# Mutating an antibody Fv against a UTRA domain-containing protein

The target is a UTRA domain-containing protein from Propionibacteriales.

Target sequence: MDSHVLEAGHAPTPFTAAEIRDATRVGKSITRRVESAGAEPFLLISTYVECDDAGATLERSRRSLDGAPLGEPQVLKATWLDLQRHASFAAADTTIEPVRIETAIGPLDCLRYTVRDGGTDEIFWFATSLPGMPIQQLTRTDGQIVESVLVVDYTT

Starting Fv, with heavy (H:) and light (L:) chains each numbered sequentially: VH: EVQLQQSGPELVKPGASVKVSCKASGYTFIKVNIYWVKQSHGKSLEWIGYIERHTRKTSYNQKFKGKATLTVDKSSSTAFMHLNSLTSEDSAVYYCARMYFDWGSFDHYWGQGTSVTVSS VL: DIVLTQSPASLAVSLGQRATISCKASQSLLKDGINYLNWYQQKPGQPPKLLIYAASYRMSAIPARFSGSGSGTDFTLNIHPVQEEDAATYYCQQGLEPPYTFGGGTKLEIK

The predicted pose of the binder on its target:
Amino acid sequence: MDSHVLEAGHAPTPFTAAEIRDATRVGKSITRRVESAGAEPFLLISTYVECDDAGATLERSRRSLDGAPLGEPQVLKATWLDLQRHASFAAADTTIEPVRIETAIGPLDCLRYTVRDGGTDEIFWFATSLPGMPIQQLTRTDGQIVESVLVVDYTT
Amino acid sequence: EVQLQQSGPELVKPGASVKVSCKASGYTFIKVNIYWVKQSHGKSLEWIGYIERHTRKTSYNQKFKGKATLTVDKSSSTAFMHLNSLTSEDSAVYYCARMYFDWGSFDHYWGQGTSVTVSS
Amino acid sequence: DIVLTQSPASLAVSLGQRATISCKASQSLLKDGINYLNWYQQKPGQPPKLLIYAASYRMSAIPARFSGSGSGTDFTLNIHPVQEEDAATYYCQQGLEPPYTFGGGTKLEIK
């Protein structure tokens, strides 16, 4: 009935597999800046290099903030359902709120998922106009931000 | 960098129980499955089961139902495997492992293993 | 349960030559265009190390001399050219459905 609910007792996902597929074409590329306490920040670049009805192939690379490669690119394959399932969380631990935020790629209307995990919260912002991975993510432990992952470039 | 640190070796008597811990350090995506694997000396690997860290949902290899119980403590980022009613057939190295999914990526991390020796 | 049969159980390969390891599944591991077959390397006293996932995709930092191929029920791990550090036991594992079973292993020795 509700294609946004993948498992009993789970909160609805922000997007269905079909919505993610329909928003994704070969050449789509997302650059995220990752910052963790005690570590050098870096860029993650994810590029869709193959897409078909069943799924996608992604190439992921890491770069320093000045653009130097950090290791070899990784290639992986996932179904569209796999990509939807990444945002499927237990309903009892999840709060969903619509919010509008300013981001590095402009103002966006988002669904904010707050997922509680012991003393740690994972907070995801899913831009409703950009089906797929969150455009912003924070990890908060005991009230302190210990990691941030921010989309800084988005090319379709 | 994520590492999995397992508890130290256990030497126990038949009929006893043991609780093996598996603690993650570093960045951890909240939605992971924690897998447990048994390896008897000189033998292949046997999948015991998994626990979803977030939901605590478990799936067990039928062979290990009633023998193994998988739990997580979210506040300490630690997974546990409890083995009950130990016999010599339970002597093995036990590994925890987890998959890390980062929005279309796939990584595995393995613990160093925990030796359990059951002797009279 | 899905049974994975590896062959050979052991092989000895000269430095620089090709090692070929087979894994046959009791049922197809292909679902939605993905083959749910992984390859691991294990050296004595160490945990398994994932080399290849989805039959043919190398993990980050795995040298190009390791390659995986096959689909459905028949899979192959190829190591060419074999180097001294490749002496290990190699396992296939299916990730399609629980229990996520392993093959019996193939011990590679460098002669």

Every structure and effect described here is computed by prediction, not measured.

## H:K31P and L:I34Q

In CDR-H1, H:K31 hydrogen-bonds to the backbone of target residues R85 and S88 and lies against H86 and F89 (residues without a chain prefix are always the target's). In CDR-L1, L:I34 rests against K77.

Predicted affinity falls sharply, and the starting Fv remains the working design. The mutant cannot be placed reliably on the target. Proline lacks lysine's hydrogen-bond donors and glutamine is more polar than isoleucine, so either mutation could be responsible.

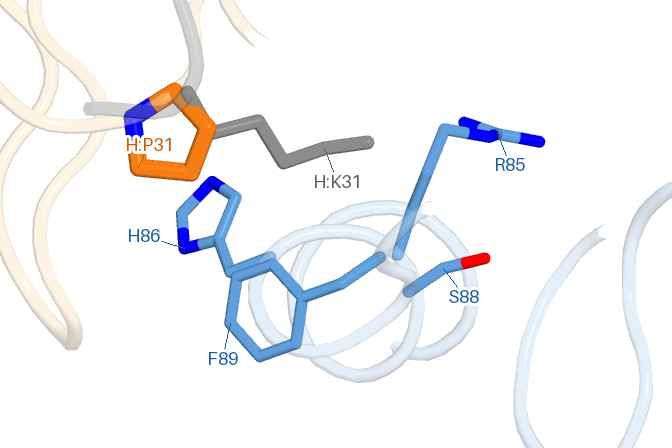
H:K31P beside R85, H86, S88 and F89, with the old side chain in gray, the new one in orange and target residues in blue. Each close-up shows one of several predicted models, with close polar atoms joined by dashes; the text follows the consensus of the predictions, so the two can differ.

## L:G33E and L:Y53T

L:G33, in CDR-L1, only grazes K77. The framework residue L:Y53 covers L76 and hydrogen-bonds to the backbone of V75 and L76.

The pair is predicted to be strongly deleterious and is dropped. No dependable binding mode emerges. Threonine is probably too short to reach the strand as tyrosine does, although the added charge at L:33 may also contribute.

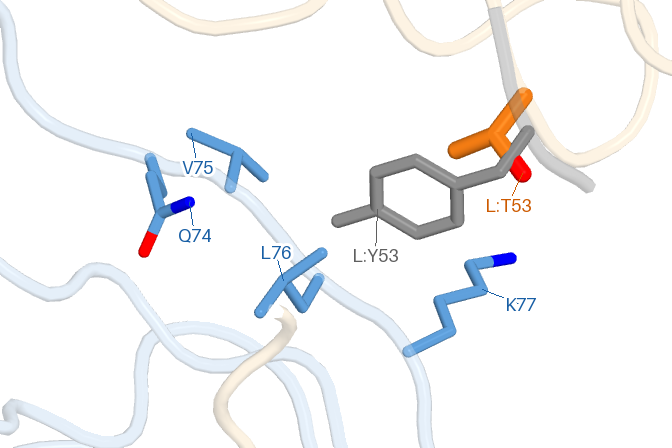
L:Y53T with target residues Q74, V75, L76 and K77.

## H:S105R and L:G33N

H:S105, in CDR-H3, touches R60 and hydrogen-bonds to it, while L:G33 has just its glancing contact with K77.

The result is a large predicted gain, and this mutant becomes the working design. H:R105 forms a salt bridge with E147, and L:N33 hydrogen-bonds to D52. Elsewhere, H:Y27 bonds to T139 and the H:G104 backbone to R60, while H:K31 loses touch with H86. Both new side chains offer donors to acidic target residues, which plausibly explains the gain, but their shares cannot be separated.

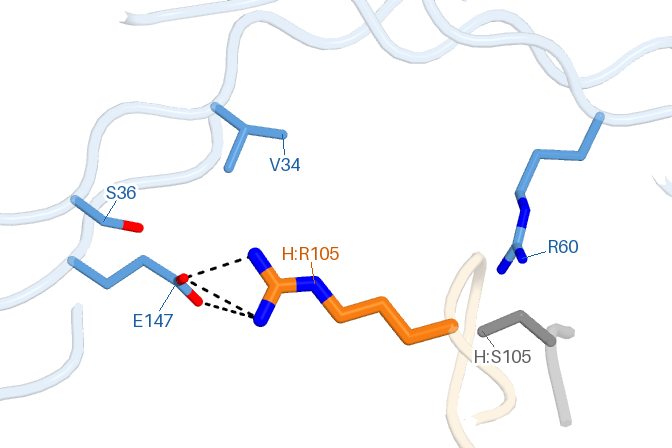
H:S105R with V34, S36, R60 and E147, the old binder laid onto the new pose.

## L:I34D and L:Y53L

L:I34 now lies against K77 and A78. L:Y53 contacts L76 and bonds to the V75 backbone.

Predicted affinity decreases greatly, leaving no trustworthy model of the complex, and neither mutation is kept. Aspartate puts a charge where a nonpolar side chain sat, and leucine has no hydroxyl to offer the backbone. This echoes the earlier losses involving these positions, though neither has been changed alone.

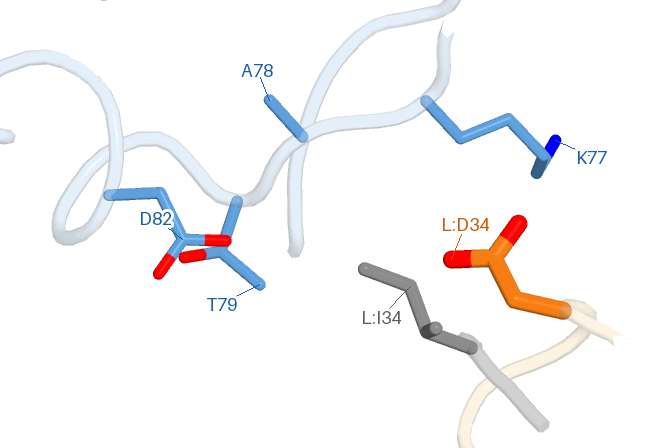
L:I34D with K77, A78, T79 and D82.

## H:F101Y and L:Y57F

These mutations add a hydroxyl in CDR-H3 and remove one in CDR-L2. H:F101 leans on H86, and L:Y57 on V75 and K77.

This is a predicted loss, so the working design stays as it is. Both new rings keep the same partners, and the contacts do not explain the difference.

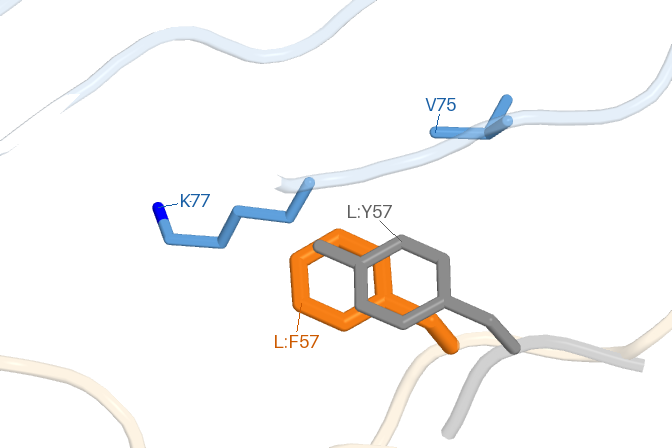
L:Y57F next to V75 and K77.

## H:W103H and L:S60Q

H:W103, in CDR-H3, sits among H86, A87, F124, F126, M133 and P134, with its backbone bonded to R32. L:S60, in CDR-L2, brushes E72.

Predicted affinity drops steeply and the mutant is discarded. Its position on the target is uncertain. The likelier cause is that histidine, smaller and more polar, cannot fill this largely hydrophobic pocket, though an effect of L:S60Q is not excluded.

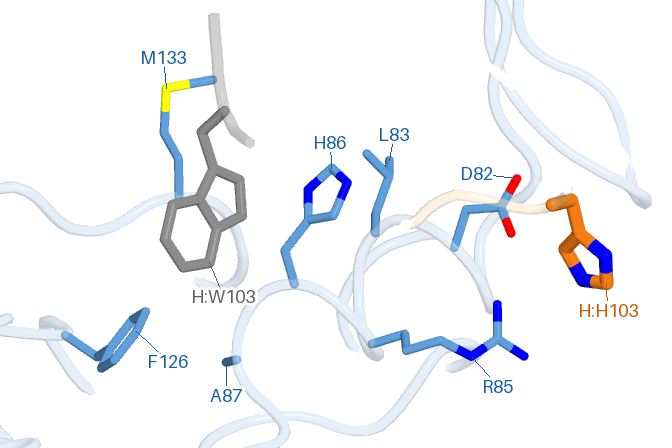
H:W103H laid onto the earlier design's pose, with D82, L83, R85, H86, A87, F126 and M133.

## H:F101W and H:G104V

Both mutations enlarge CDR-H3 residues. H:F101 touches H86, and H:G104 contributes a backbone hydrogen bond to R60.

Predicted affinity rises substantially, and both are carried forward. H:W101 keeps the H86 contact and adds a backbone bond to it, while H:V104 nestles against L44 and V149. The backbone of H:D102, H:W103 and H:R105 now bonds to R60, although H:Y27 loses its bond to T139. Valine appears to cover a hydrophobic patch that glycine left bare, and the bulkier pair may seat the whole loop better. Neither can take the credit alone.

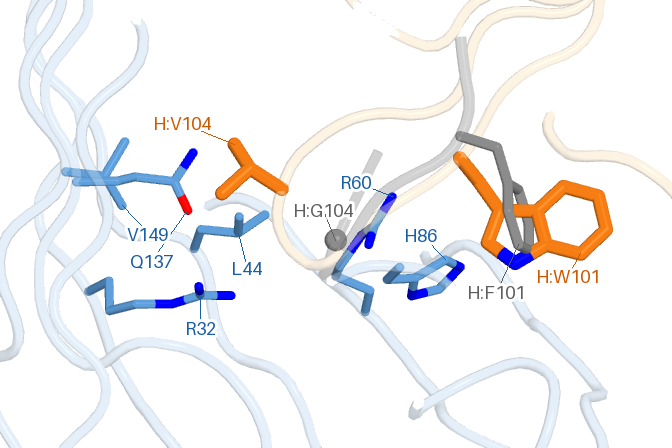
H:F101W and H:G104V with R32, L44, R60, H86, Q137 and V149.

## H:K31H and H:H54N

H:K31 bonds to the backbone of R85 and S88 and touches F89. H:H54, in CDR-H2, meets F89, A90 and D93 and bonds to the A90 backbone.

The combination is predicted to be deleterious and is set aside. H:H31 contacts H86 and F89 but bonds to the H86 backbone instead, while H:N54 only skims A90, D93 and R116. New contacts of H:K57 with E7 and L:D32 with T79 evidently do not compensate. Both mutations may loosen the hold on the stretch from R85 to A90.

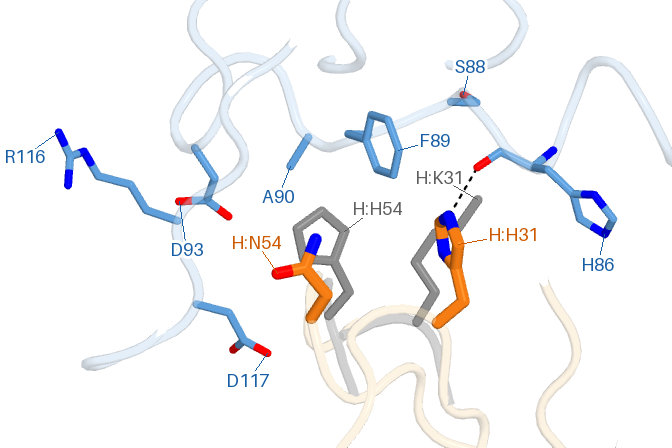
H:K31H and H:H54N with H86, S88, F89, A90, D93, R116 and D117.

## H:H54Q

Here H:H54 is changed alone, starting from the same contacts with F89, A90 and D93.

The mutation is predicted to be neutral, and histidine stays. Glutamine retains only a contact with A90, so histidine's ring and its bond to the backbone seem dispensable. That casts some suspicion on H:K31H in the previous mutant, although asparagine is shorter than glutamine and could behave differently.

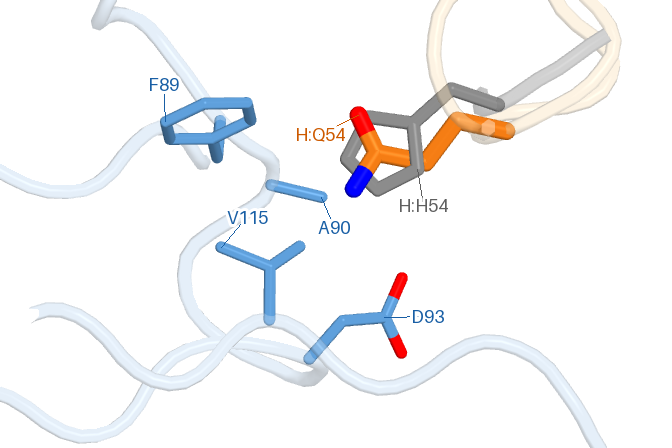
H:H54Q with F89, A90, D93 and V115.

## H:D102N

In the starting Fv, H:D102 of CDR-H3 formed salt bridges with R32 and R60. In the working design it has only a backbone hydrogen bond to R60.

Predicted affinity increases, and asparagine joins the working design. The backbone bond persists. Elsewhere, H:I30 reaches T120, H:V104 reaches V34 and H:H54 bonds to D117, while H:Y27 leaves T139, H:R105 loses its backbone bond to R60 and L:Y53 its bond to the L76 backbone. A carboxylate without a salt bridge is costly to shield from water, so a neutral amide of similar shape may suit this site better.

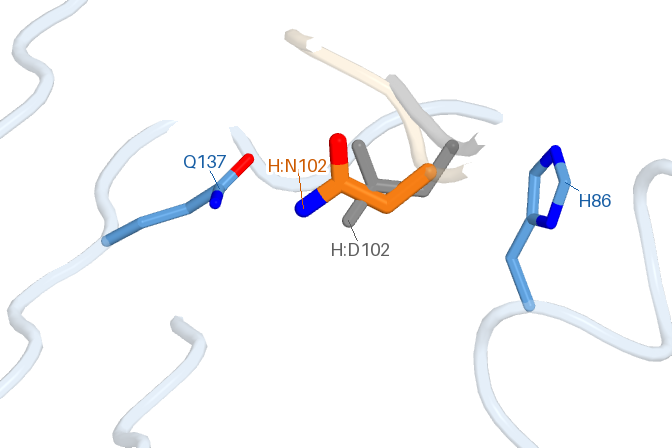
H:D102N with H86 and Q137.

## H:K57G and H:F106V

H:K57, in CDR-H2, forms a salt bridge with E7, and H:F106, in CDR-H3, rests against L76.

A large predicted loss follows, and both are rejected. Glycine makes no lasting contact, whereas H:V106 still touches L76 and also meets Q74. H:W101 picks up L76, and H:R105 loses a hydrogen bond to S36. The missing salt bridge is a plausible cause, but the smaller side chain at H:106 could also unsettle CDR-H3.

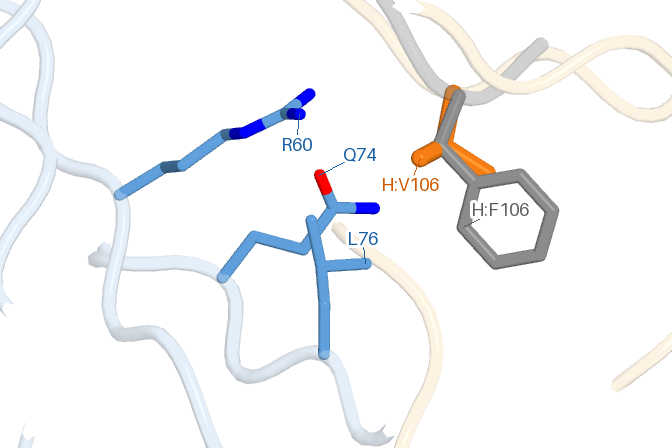
H:F106V with R60, Q74 and L76.

## H:H108E

H:H108 lies in CDR-H3 and has no persistent contact with the target.

Predicted affinity is essentially unchanged, so the mutation is not adopted. Glutamate does not engage the target either. The H:F106 backbone gains a bond to Q74, while H:V104 loses V34 and H:R105 loses S36. The position is probably too far from the target for its charge to matter much.

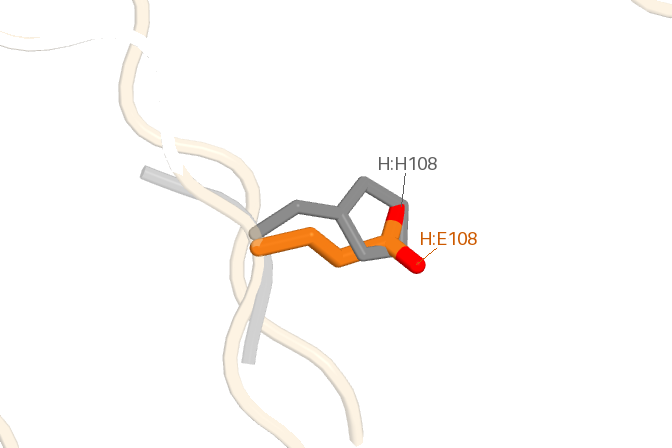
H:H108E, with no target residue close enough to be drawn.

## H:F29L and H:W103Q

H:F29, in CDR-H1, touches T139. H:W103 occupies its pocket between H86, A87, F124, F126, M133 and P134, with backbone bonds to R32 and R60.

Predicted affinity falls, and both aromatic residues are retained. H:L29 just brushes E122. H:Q103 contacts R32, M133 and P134, keeps the backbone bond to R60 and bonds to Q137, but gives up H86, A87, F124 and F126. As with histidine, a smaller polar residue seems a poor match for the pocket, though H:F29L may share the blame.

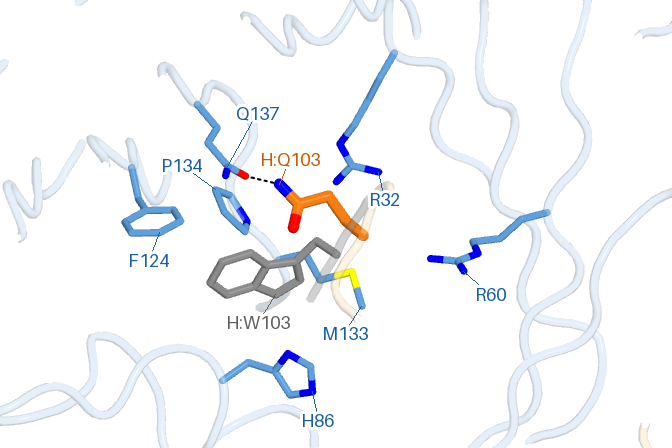
H:W103Q with R32, R60, H86, F124, M133, P134 and Q137.

## H:R53P

H:R53, in CDR-H2, holds D117 through both a salt bridge and a hydrogen bond to its backbone.

Proline is predicted to be deleterious, and arginine is kept. The new residue does not stay in contact with the target. CDR-H1 rearranges its contacts: H:T28 engages D117 and E122 and the H:F29 backbone bonds to D117, while H:Y27 leaves V146 and H:I30 leaves V115 and T120. Losing the charge pair is the simplest explanation, although proline may also distort the loop.

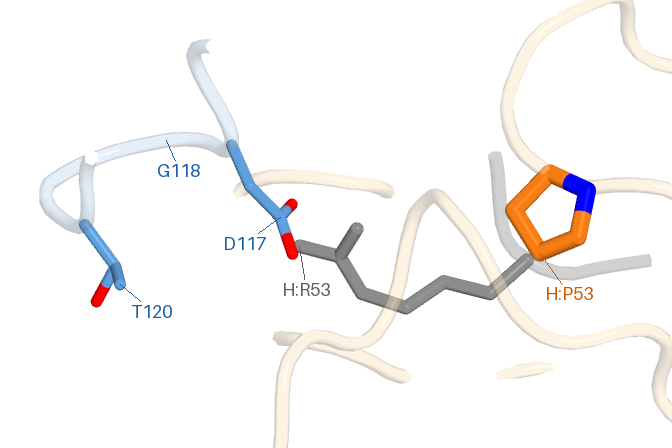
H:R53P with D117, G118 and T120.

## The final design

The best design overall carries H:F101W, H:D102N, H:G104V, H:S105R and L:G33N. Its predicted affinity is far above that of the starting Fv, and its interface is modelled with confidence.

Final sequence: VH: EVQLQQSGPELVKPGASVKVSCKASGYTFIKVNIYWVKQSHGKSLEWIGYIERHTRKTSYNQKFKGKATLTVDKSSSTAFMHLNSLTSEDSAVYYCARMYWNWVRFDHYWGQGTSVTVSS VL: DIVLTQSPASLAVSLGQRATISCKASQSLLKDNINYLNWYQQKPGQPPKLLIYAASYRMSAIPARFSGSGSGTDFTLNIHPVQEEDAATYYCQQGLEPPYTFGGGTKLEIK

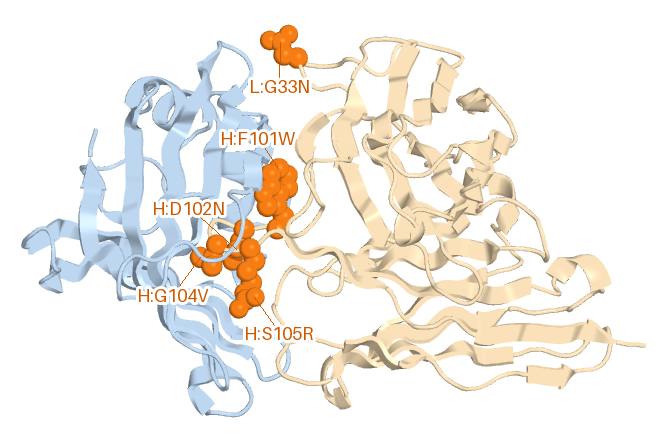
The final complex, with the target in pale blue, the binder in pale orange and side chains that differ from the start as orange spheres.

## What this target wants from a binder

The predictions favor an interface centered on CDR-H3: tryptophan at H:103 in the pocket lined by F124, F126 and M133, tryptophan at H:101 against H86, and valine at H:104 over V34, L44 and V149. Once this loop is seated, R60 is satisfied by backbone hydrogen bonds, and neutral asparagine does better than aspartate at H:102.

Around this core, they favor positive charges or donors facing the target's acidic residues: H:R53 at D117, H:R105 at E147, H:K57 at E7 and L:N33 at D52. They also support keeping H:K31 by the R85 and S88 backbone, and H:F106, L:I34, L:Y53 and L:Y57 along the strand from V75 to A78. Apart from H:53 and H:102, these preferences rest on paired mutations and are less certain individually.

The changes to avoid, by the same predictions, are proline at H:31 or H:53, smaller polar residues at H:103, polar replacements for L:I34, shorter side chains at L:53 and removal of the lysine facing E7. Glutamine at H:54 and glutamate at H:108 appear tolerated but bring no predicted gain.